# Editing a minibinder against a MarR family regulator

A lysine, with its long hydrocarbon stem and charged tip, sits in a loop amid a mostly helical surface of the target, a MarR family winged helix-turn-helix transcriptional regulator from Rhodobacterales.

Target sequence: MRNDAPILLSELSQCANANLRRTMRAVGRHYDQALKPSGLKATQFTLLAVLANKPEMPVTQLAEVMGMDRTTLTRNLGPLQRSGWIENGREEDERVRLISLSEAGFEKVEQAVPMWRAAQARVVDALGVPGVAELNEVLAALSLSAEQ

Starting minibinder, 94 residues: RRRPLTPEERAEFRAEGERFVRFLEKLKRQNPDVSPEALRRLARQQLVMKYAFSPDPGVAENMAELFLEVYQELGSNPAVLEAIRAAVREINAP

Here is the predicted structure of the unmutated complex.
């Protein structure tokens, strides 16, 4: 039966990868739009916000937290450094590259937080506080399974 | 920028910690063969990301310590406890 599709649309509709990518595009646009007056993309805000909570961090640790490989993280850090929001820090051990948040970086995060909160509030309105928690737990479990 | 948690913050973050305990215990039950290193990495990612967006970014280290306290009170799995303990040490490392 050559006219039958090798996989049905009903089965494809359950594809975790396709659904995640579609959601990532829609949700990403939502946060990017909310953050636009700050001049930050959503990923940039997240990077700076993590550093605001631990202002000096090894680059390898930041990559692990963000779920990025080293190359991807380095590419994302360049514009932030050029804007003056992060700085290279060094300890006595030069084999460990540290990234720190500058004073301007802290100010940028403070400026952007209300915009991020507005975006987050829309998600909470749609899913409820328990729904957001459940979503993030499922995503964490999936990430763990995929990385084994 | 680091500061002690207010009583109100401790109560709020404790409630979130209790949800986190239930999540990690469930995850370990569903994945009994998960490696200690994978558990530690997950615990660390969750602790940092969960509190990166707190209302006051200067309190993240104290929140991680509170999370460990909550797990010590309510959790029962030694491997999960050790993963959380290791993750908190890494978060608080100078």
């Amino acid at each position: 039966m050559r006219n039958d599709a090798p996989i049905l649309l009903s089965e494809l509709s359950q594809c975790a990868n396709a659904n995640l990518r579609r959601t990532m595009r829609a949700v990403g646009r939502h946060y990017d739009q909310a953050l636009k007056p700050s001049g930050l993309k959503a990923t940039q805000f997240t990077l700076l916000a993590v550093l605001a909570n631990k202002p000096e961090m090894p680059v390898t640790q930041l990559a692990e937290v963000m779920g990025m490989d080293r190359t991807t993280l380095t590419r994302n850090l360049g514009p932030l450094q050029r804007s003056g929001w992060i700085e290279n820090g060094r300890e006595e051990d030069e084999r460990v590259r540290l990234i720190s948040l500058s004073e301007a970086g802290f100010e940028k995060v403070e400026q952007a937080v209300p915009m991020w909160r507005a975006a987050q509030a829309r998600v909470v309105d749609a899913l409820g506080v328990p729904g957001v928690a459940e979503l993030n737990e499922v995503l964490a479990a999936l990430s763990l399974s995929a990385e084994q | 920028r680091r500061r002690p948690l207010t009583p109100e913050e401790r109560a709020e973050f404790r409630a979130e910690g209790e949800r986190f305990v239930r999540f990690l215990e469930k995850l370990k039950r569903q994945n009994p063969d998960v490696s200690p290193e994978a558990l530690r990495r997950l615990a660390r990612q969750q602790l940092v990301m969960k509190y990166a967006f707190s209302p006051d970014p200067g309190v993240a280290e104290n929140m991680a310590e509170l999370f460990l306290e909550v797990y010590q009170e309510l959790g029962s799995n030694p491997a999960v406890l050790e993963a959380i303990r290791a993750a908190v040490r890494e978060i608080n490392a100078p």

That lysine is target K54. All structures and effects on binding described here are computational predictions, and none is measured. Each design applies its edits to the working design, the best one so far. At first this is the starting binder, which has no reliable placement on the target.

## 1. A93W

The binder with A93W is predicted to underperform the working design. The edit puts a large indole in the binder's C-terminal loop. Neither version docks convincingly, so contacts cannot explain the decline, and the edit is dropped.

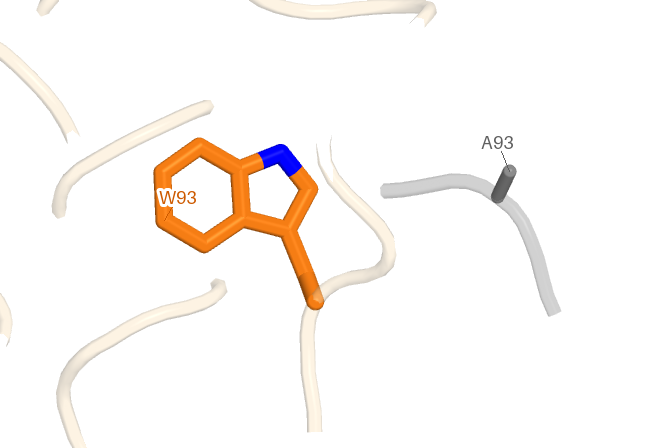
A93W, with the old binder overlaid on the new pose and no target residue near enough to draw; close-ups show old side chains in gray, new ones in orange and target residues in blue. These views use one predicted model apiece and draw its polar contacts as dashes; the text follows the consensus of the predictions, so the two can differ.

## 2. S54L+E61R+I91V

The computed reading of S54L+E61R+I91V is probably no real difference in affinity. The edits make a binder loop more hydrophobic, reverse a charge in helix 3 and shorten a side chain in helix 4. The placement remains uncertain, and none is kept.

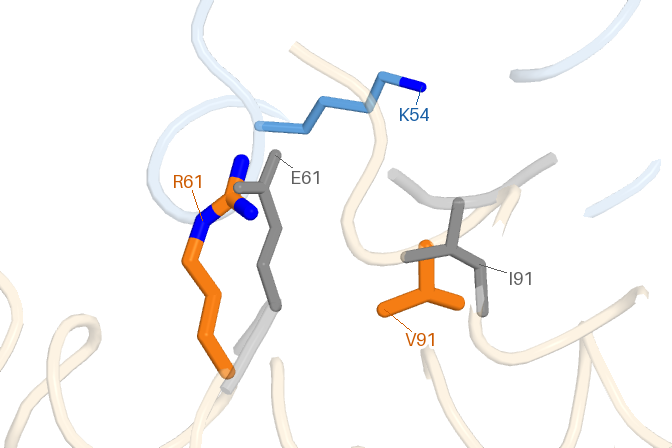
Binder edits I91V and E61R, with target K54.

## 3. R44F

The R44F edit seems to help predicted binding. The binder now adopts a definite pose, with F44 in its helix 2 lying against target Q61, E64 and V65. A flat, uncharged ring plausibly covers the valine and the hydrocarbon stems of its polar neighbours better than arginine can. R44F is carried forward.

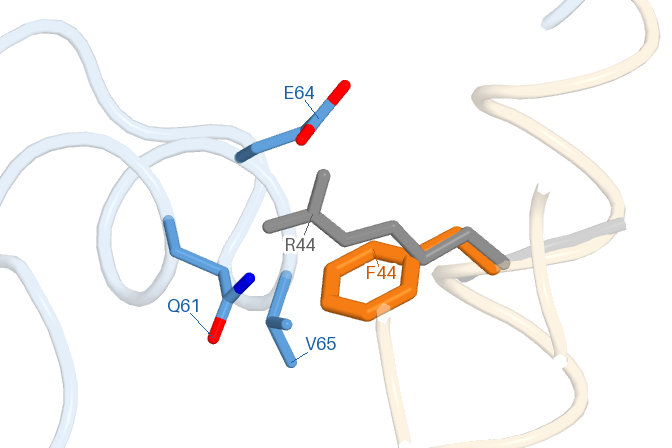
Binder edit R44F, with target Q61, E64 and V65.

## 4. Y51S+P55R+A60L

Once Y51S+P55R+A60L is introduced, the design is predicted to bind far more tightly. In the loop after binder helix 2, P55 only grazes target R117, whereas R55 forms salt bridges with target E103 and E110 and rests against F106. Arginine suits such an acidic patch with an aromatic neighbour. Binder S51 nestles against target N53, and the backbone hydrogen bond to that asparagine passes from binder Y51 to V48. In helix 3, L60 reaches target N53 and K54, where alanine only brushes N53.

The pose also shifts, bringing binder F53 against target A52 and F106, so no single edit can take the credit. All three are carried forward.

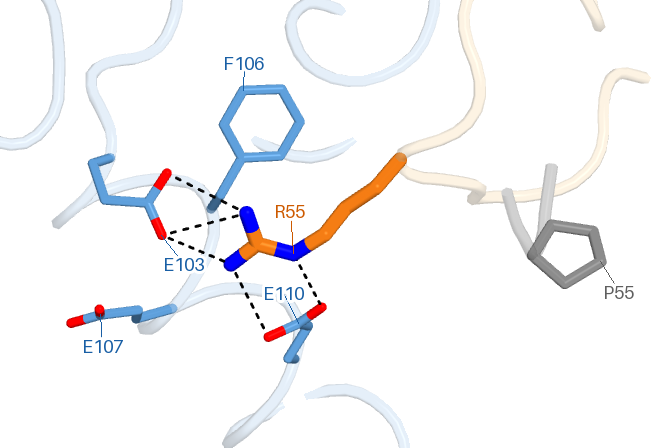
P55R, with the old binder overlaid on the new pose, beside target E103, F106, E107 and E110.

## 5. I84L

Consider I84L. Relative to the working design, its predicted affinity is raised. Neither isomer at this position in binder helix 4 touches the target consistently. Elsewhere, binder F23, F53 and L60 give up contacts with target A140, F106 and N53, respectively. The contacts do not explain the gain, which may reflect packing within the binder. I84L joins the working design.

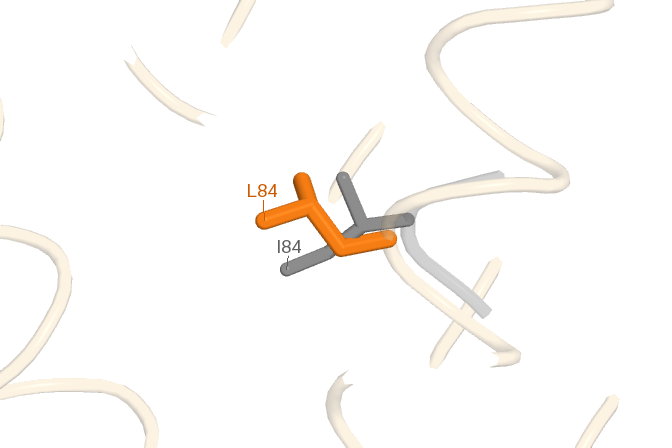
Binder edit I84L, with no target residue near enough to draw.

## 6. F53M+S54V+N92F

If F53M+S54V+N92F is introduced, the computed verdict is severe impairment. In the working design, loop residue F53 sits in a hydrophobic pocket of target F45, A49, V109 and V113. Binder S54 skims target A52, and binder N92 in helix 4 has no lasting partner. The edited binder no longer docks reliably. Loss of the ring is a plausible cause, though this combination cannot isolate it. The edits are discarded.

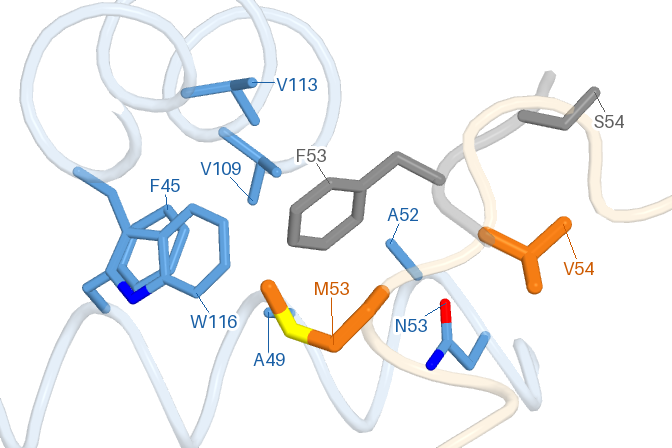
F53M and S54V overlaid on the earlier pose, with target F45, A49, A52, N53, V109, V113 and W116.

## 7. S54V

The binder with S54V alone is predicted to underperform the working design. Valine loses serine's faint contact with target A52, while binder V48 gains target V50 and the backbone of binder I91 hydrogen-bonds to target K54. These changes hardly explain the decline; a branched side chain may suit the loop's conformation less well. Serine stays.

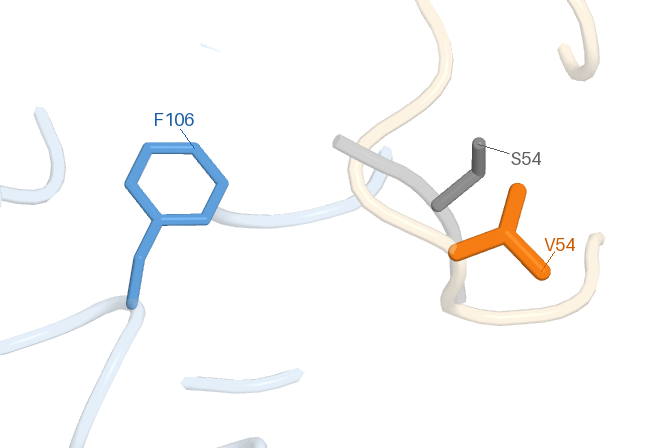
Binder edit S54V, with target F106.

## 8. F53M

The computed reading of F53M alone is probably a large loss in affinity. Methionine leaves the target pocket of F45, A49, V109 and V113 and lies against target W116. Binder V48 and S51 also lose their hold on target N53. Hydrophobicity alone therefore appears insufficient: the rigid ring probably fills the pocket and positions the surrounding loop. Phenylalanine is retained.

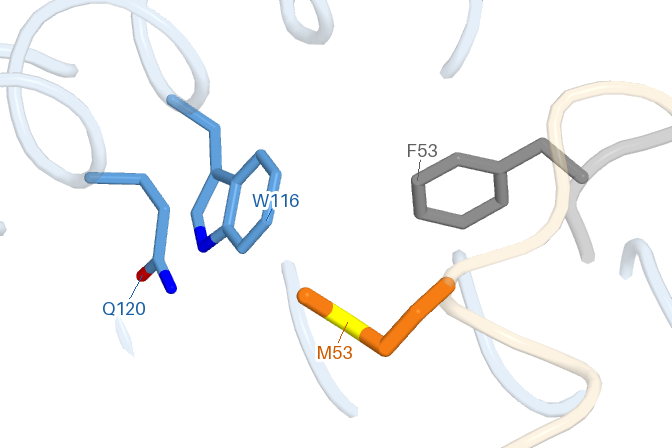
F53M, with the old binder overlaid on the new pose, beside target W116 and Q120.

## 9. Q45Y

The Q45Y edit seems to hurt predicted binding badly. Both glutamine and tyrosine at this position in binder helix 2 touch target V65. However, binder V48 and S51 release target N53, and binder R55 loses its salt bridge to target E103. The bulkier ring may lever the binder away from these partners. The edit is dropped.

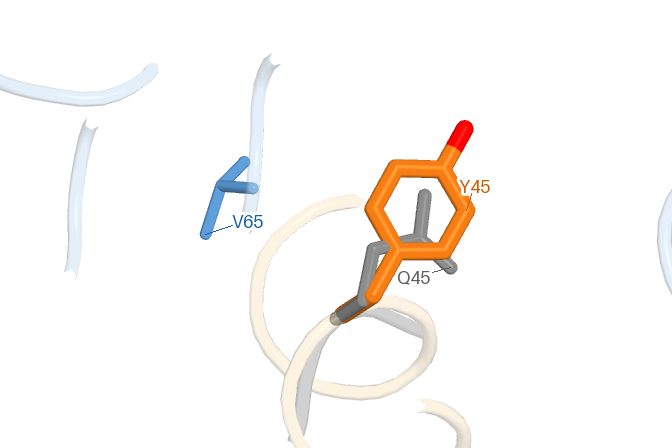
Binder edit Q45Y, with target V65.

## 10. A64Q

Once A64Q is introduced, the design is expected to bind far more weakly. This position in binder helix 3 has no persistent target contact in either form. Yet binder F44 and L60 both leave target K54, and the backbone bond from binder V48 to target N53 breaks. Glutamine may crowd the binder's own helices and distort the interface indirectly. Alanine stays.

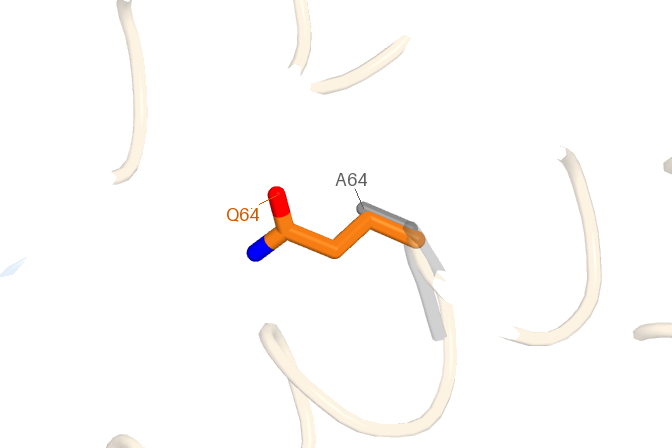
Binder edit A64Q, with no target residue near enough to draw.

## 11. L60F

Consider L60F. Relative to the working design, its modelled affinity is sharply lowered. The ring in binder helix 3 still meets target K54, but binder F44 loses that lysine, and binder V48 and S51 lose target N53. The space beside K54 seems to accommodate leucine better than a broad aromatic group. The edit is not kept.

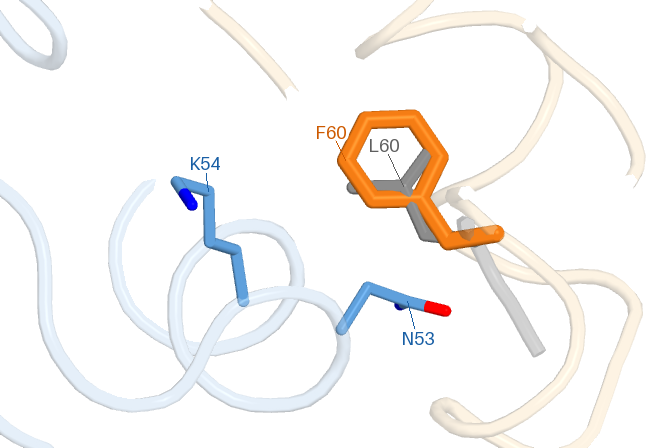
Binder edit L60F, with target N53 and K54.

## 12. A38L

If A38L is introduced, the predicted verdict for binding is essentially no change. Alanine in binder helix 2 scarcely reaches target L144, while leucine covers L144, E147 and Q148. Binder R19 also gains a salt bridge with target E137, though binder F44 loses target K54. Extra contact near the target's C terminus may be worth little, or may be offset by that loss. The working design stands.

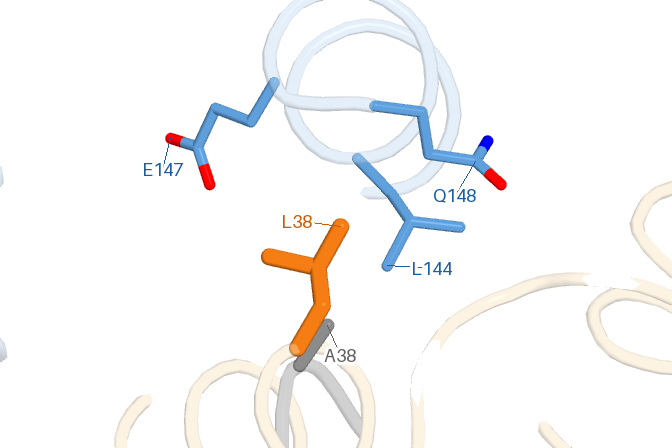
Binder edit A38L, with target L144, E147 and Q148.

## 13. F44A+S54M+S76D

The binder with F44A+S54M+S76D is predicted to underperform the working design by a wide margin. Alanine gives up the ring's contacts with target K54, Q61 and V65, and binder loop residues M54 and D76 find no stable partner. The pose shifts, breaking bonds to target N53 and E103. Removing the ring is the likeliest cause, although the loop edits may contribute. None is kept.

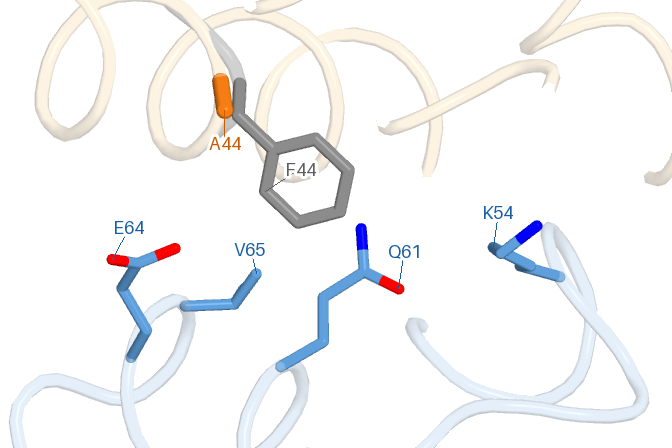
Binder edit F44A, with target K54, Q61, E64 and V65.

## 14. S51D+A52H+R55I

The computed reading of S51D+A52H+R55I is probably a steep drop in affinity. Within the binder loop, D51 loses serine's contact with target N53, and H52, like alanine, only brushes that asparagine. Binder I55 still touches target E110 but cannot form salt bridges with it or E103. A more negative loop plausibly suits this acidic surface poorly, but the individual effects are unresolved. The set is discarded.

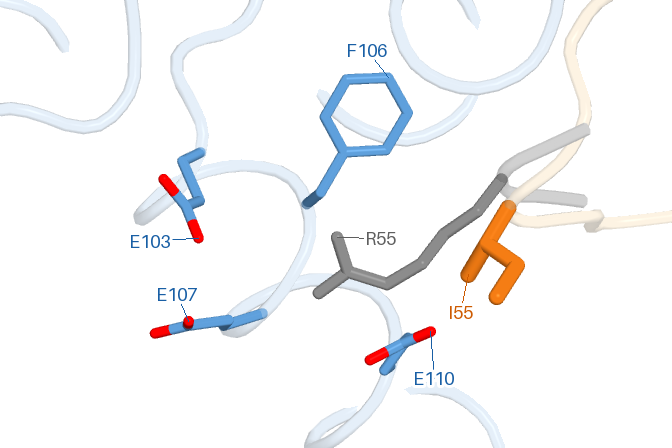
Binder edit R55I, with target E103, F106, E107 and E110.

## 15. V34K+F44N+S54D

The V34K+F44N+S54D combination seems to hurt modelled binding greatly. Binder loop residue V34 rests on target L144 and Q148; its replacement, K34, hydrogen-bonds to the target backbone at L144, S145 and E147. Binder N44 trades the ring's packing for hydrogen bonds to target Q61 and E64, and binder D54 makes only glancing contact. Elsewhere, contacts with target N53 and K54 are lost. The new polar bonds, which must compete with water, probably fail to repay the lost packing. The edits are dropped.

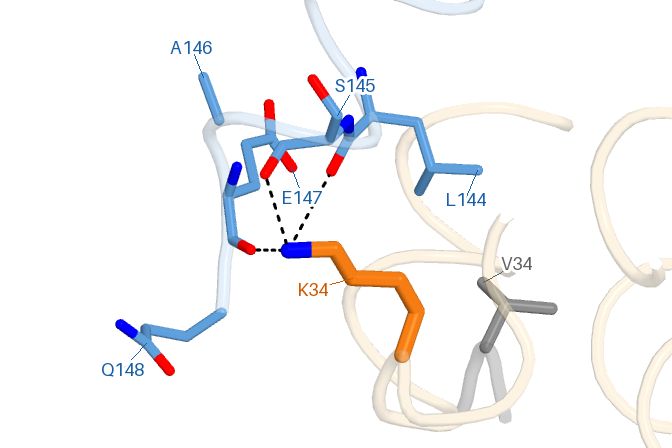
Binder edit V34K, with target L144, S145, A146, E147 and Q148.

## 16. F23W+E90R+I91M

Once F23W+E90R+I91M is introduced, the design becomes a much weaker binder in the prediction. W23 in binder helix 1 keeps target E137 and adds A140. In helix 4, R90 replaces a like-charge approach to target E64 with a salt bridge, and M91 remains marginal. These changes look favorable locally, but binder F44 loses target K54, and binder V48 and S51 lose target N53, which may outweigh them. The responsible edit is unclear, and none is kept.

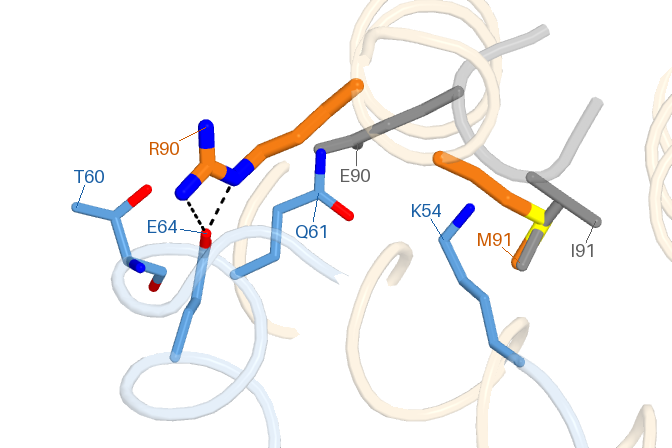
Binder edits E90R and I91M, with target K54, T60, Q61 and E64.

## 17. R40A+F44H+R55K

Consider R40A+F44H+R55K. Relative to the working design, its predicted affinity is greatly lowered. Alanine removes the salt bridge from binder helix 2 to target E64, histidine offers a smaller, more polar ring than binder F44, and lysine keeps the charge of binder R55 without its broad guanidinium group. No dependable pose remains, so the damage cannot be apportioned. The edits are discarded.

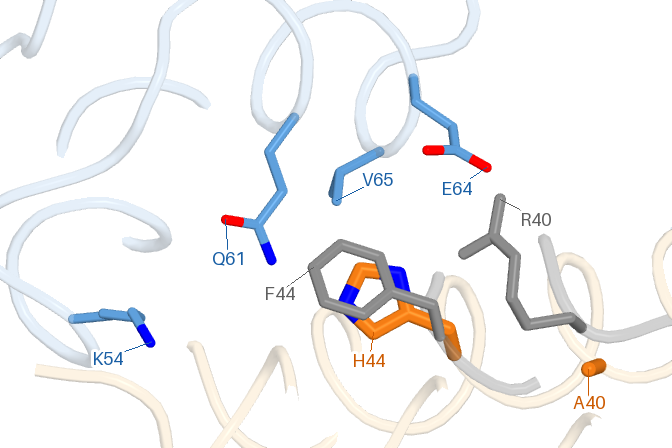
Binder edits F44H and R40A, with target K54, Q61, E64 and V65.

## The final design and what the target favors

The best design overall carries R44F+Y51S+P55R+A60L+I84L. It is predicted to bind far better than the start, with a confidently modelled interface.

Final sequence: RRRPLTPEERAEFRAEGERFVRFLEKLKRQNPDVSPEALRRLAFQQLVMKSAFSRDPGVLENMAELFLEVYQELGSNPAVLEALRAAVREINAP

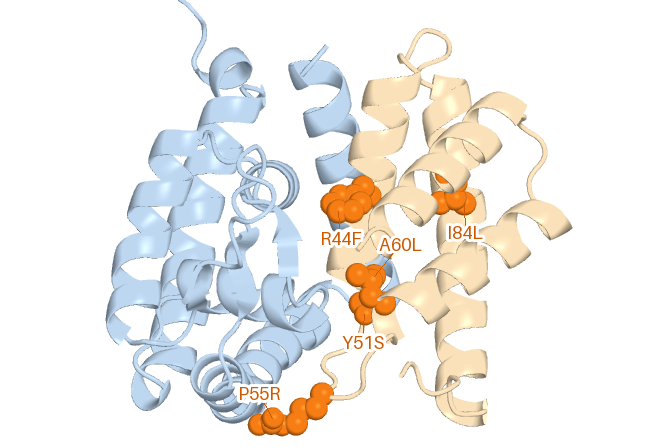
The whole final complex, with the target in pale blue, the binder in pale orange and side chains that differ from the start as orange spheres.

The predictions favor phenylalanine at binder position 44, against target K54, Q61 and V65, and at position 53, in the pocket of target F45, A49, V109 and V113. Single edits support both. Arginine at binder position 55 suits target E103, F106 and E110, although its evidence comes only from combined edits. Leucine is preferred to phenylalanine at binder position 60, beside target K54. Target N53 is best met by the backbone of binder V48 and by the small S51, contacts that vanish in many of the largest predicted losses.

In the binder's supporting positions, the predictions favor Q45, S54, A64 and L84, the last two without any stable target contact. They disfavor replacing either anchoring ring or adding bulk at binder positions 45, 54, 60 and 64. New contacts near the target's C terminus bring no net predicted gain in these designs, and do not make up for a lost hold on target N53 and K54.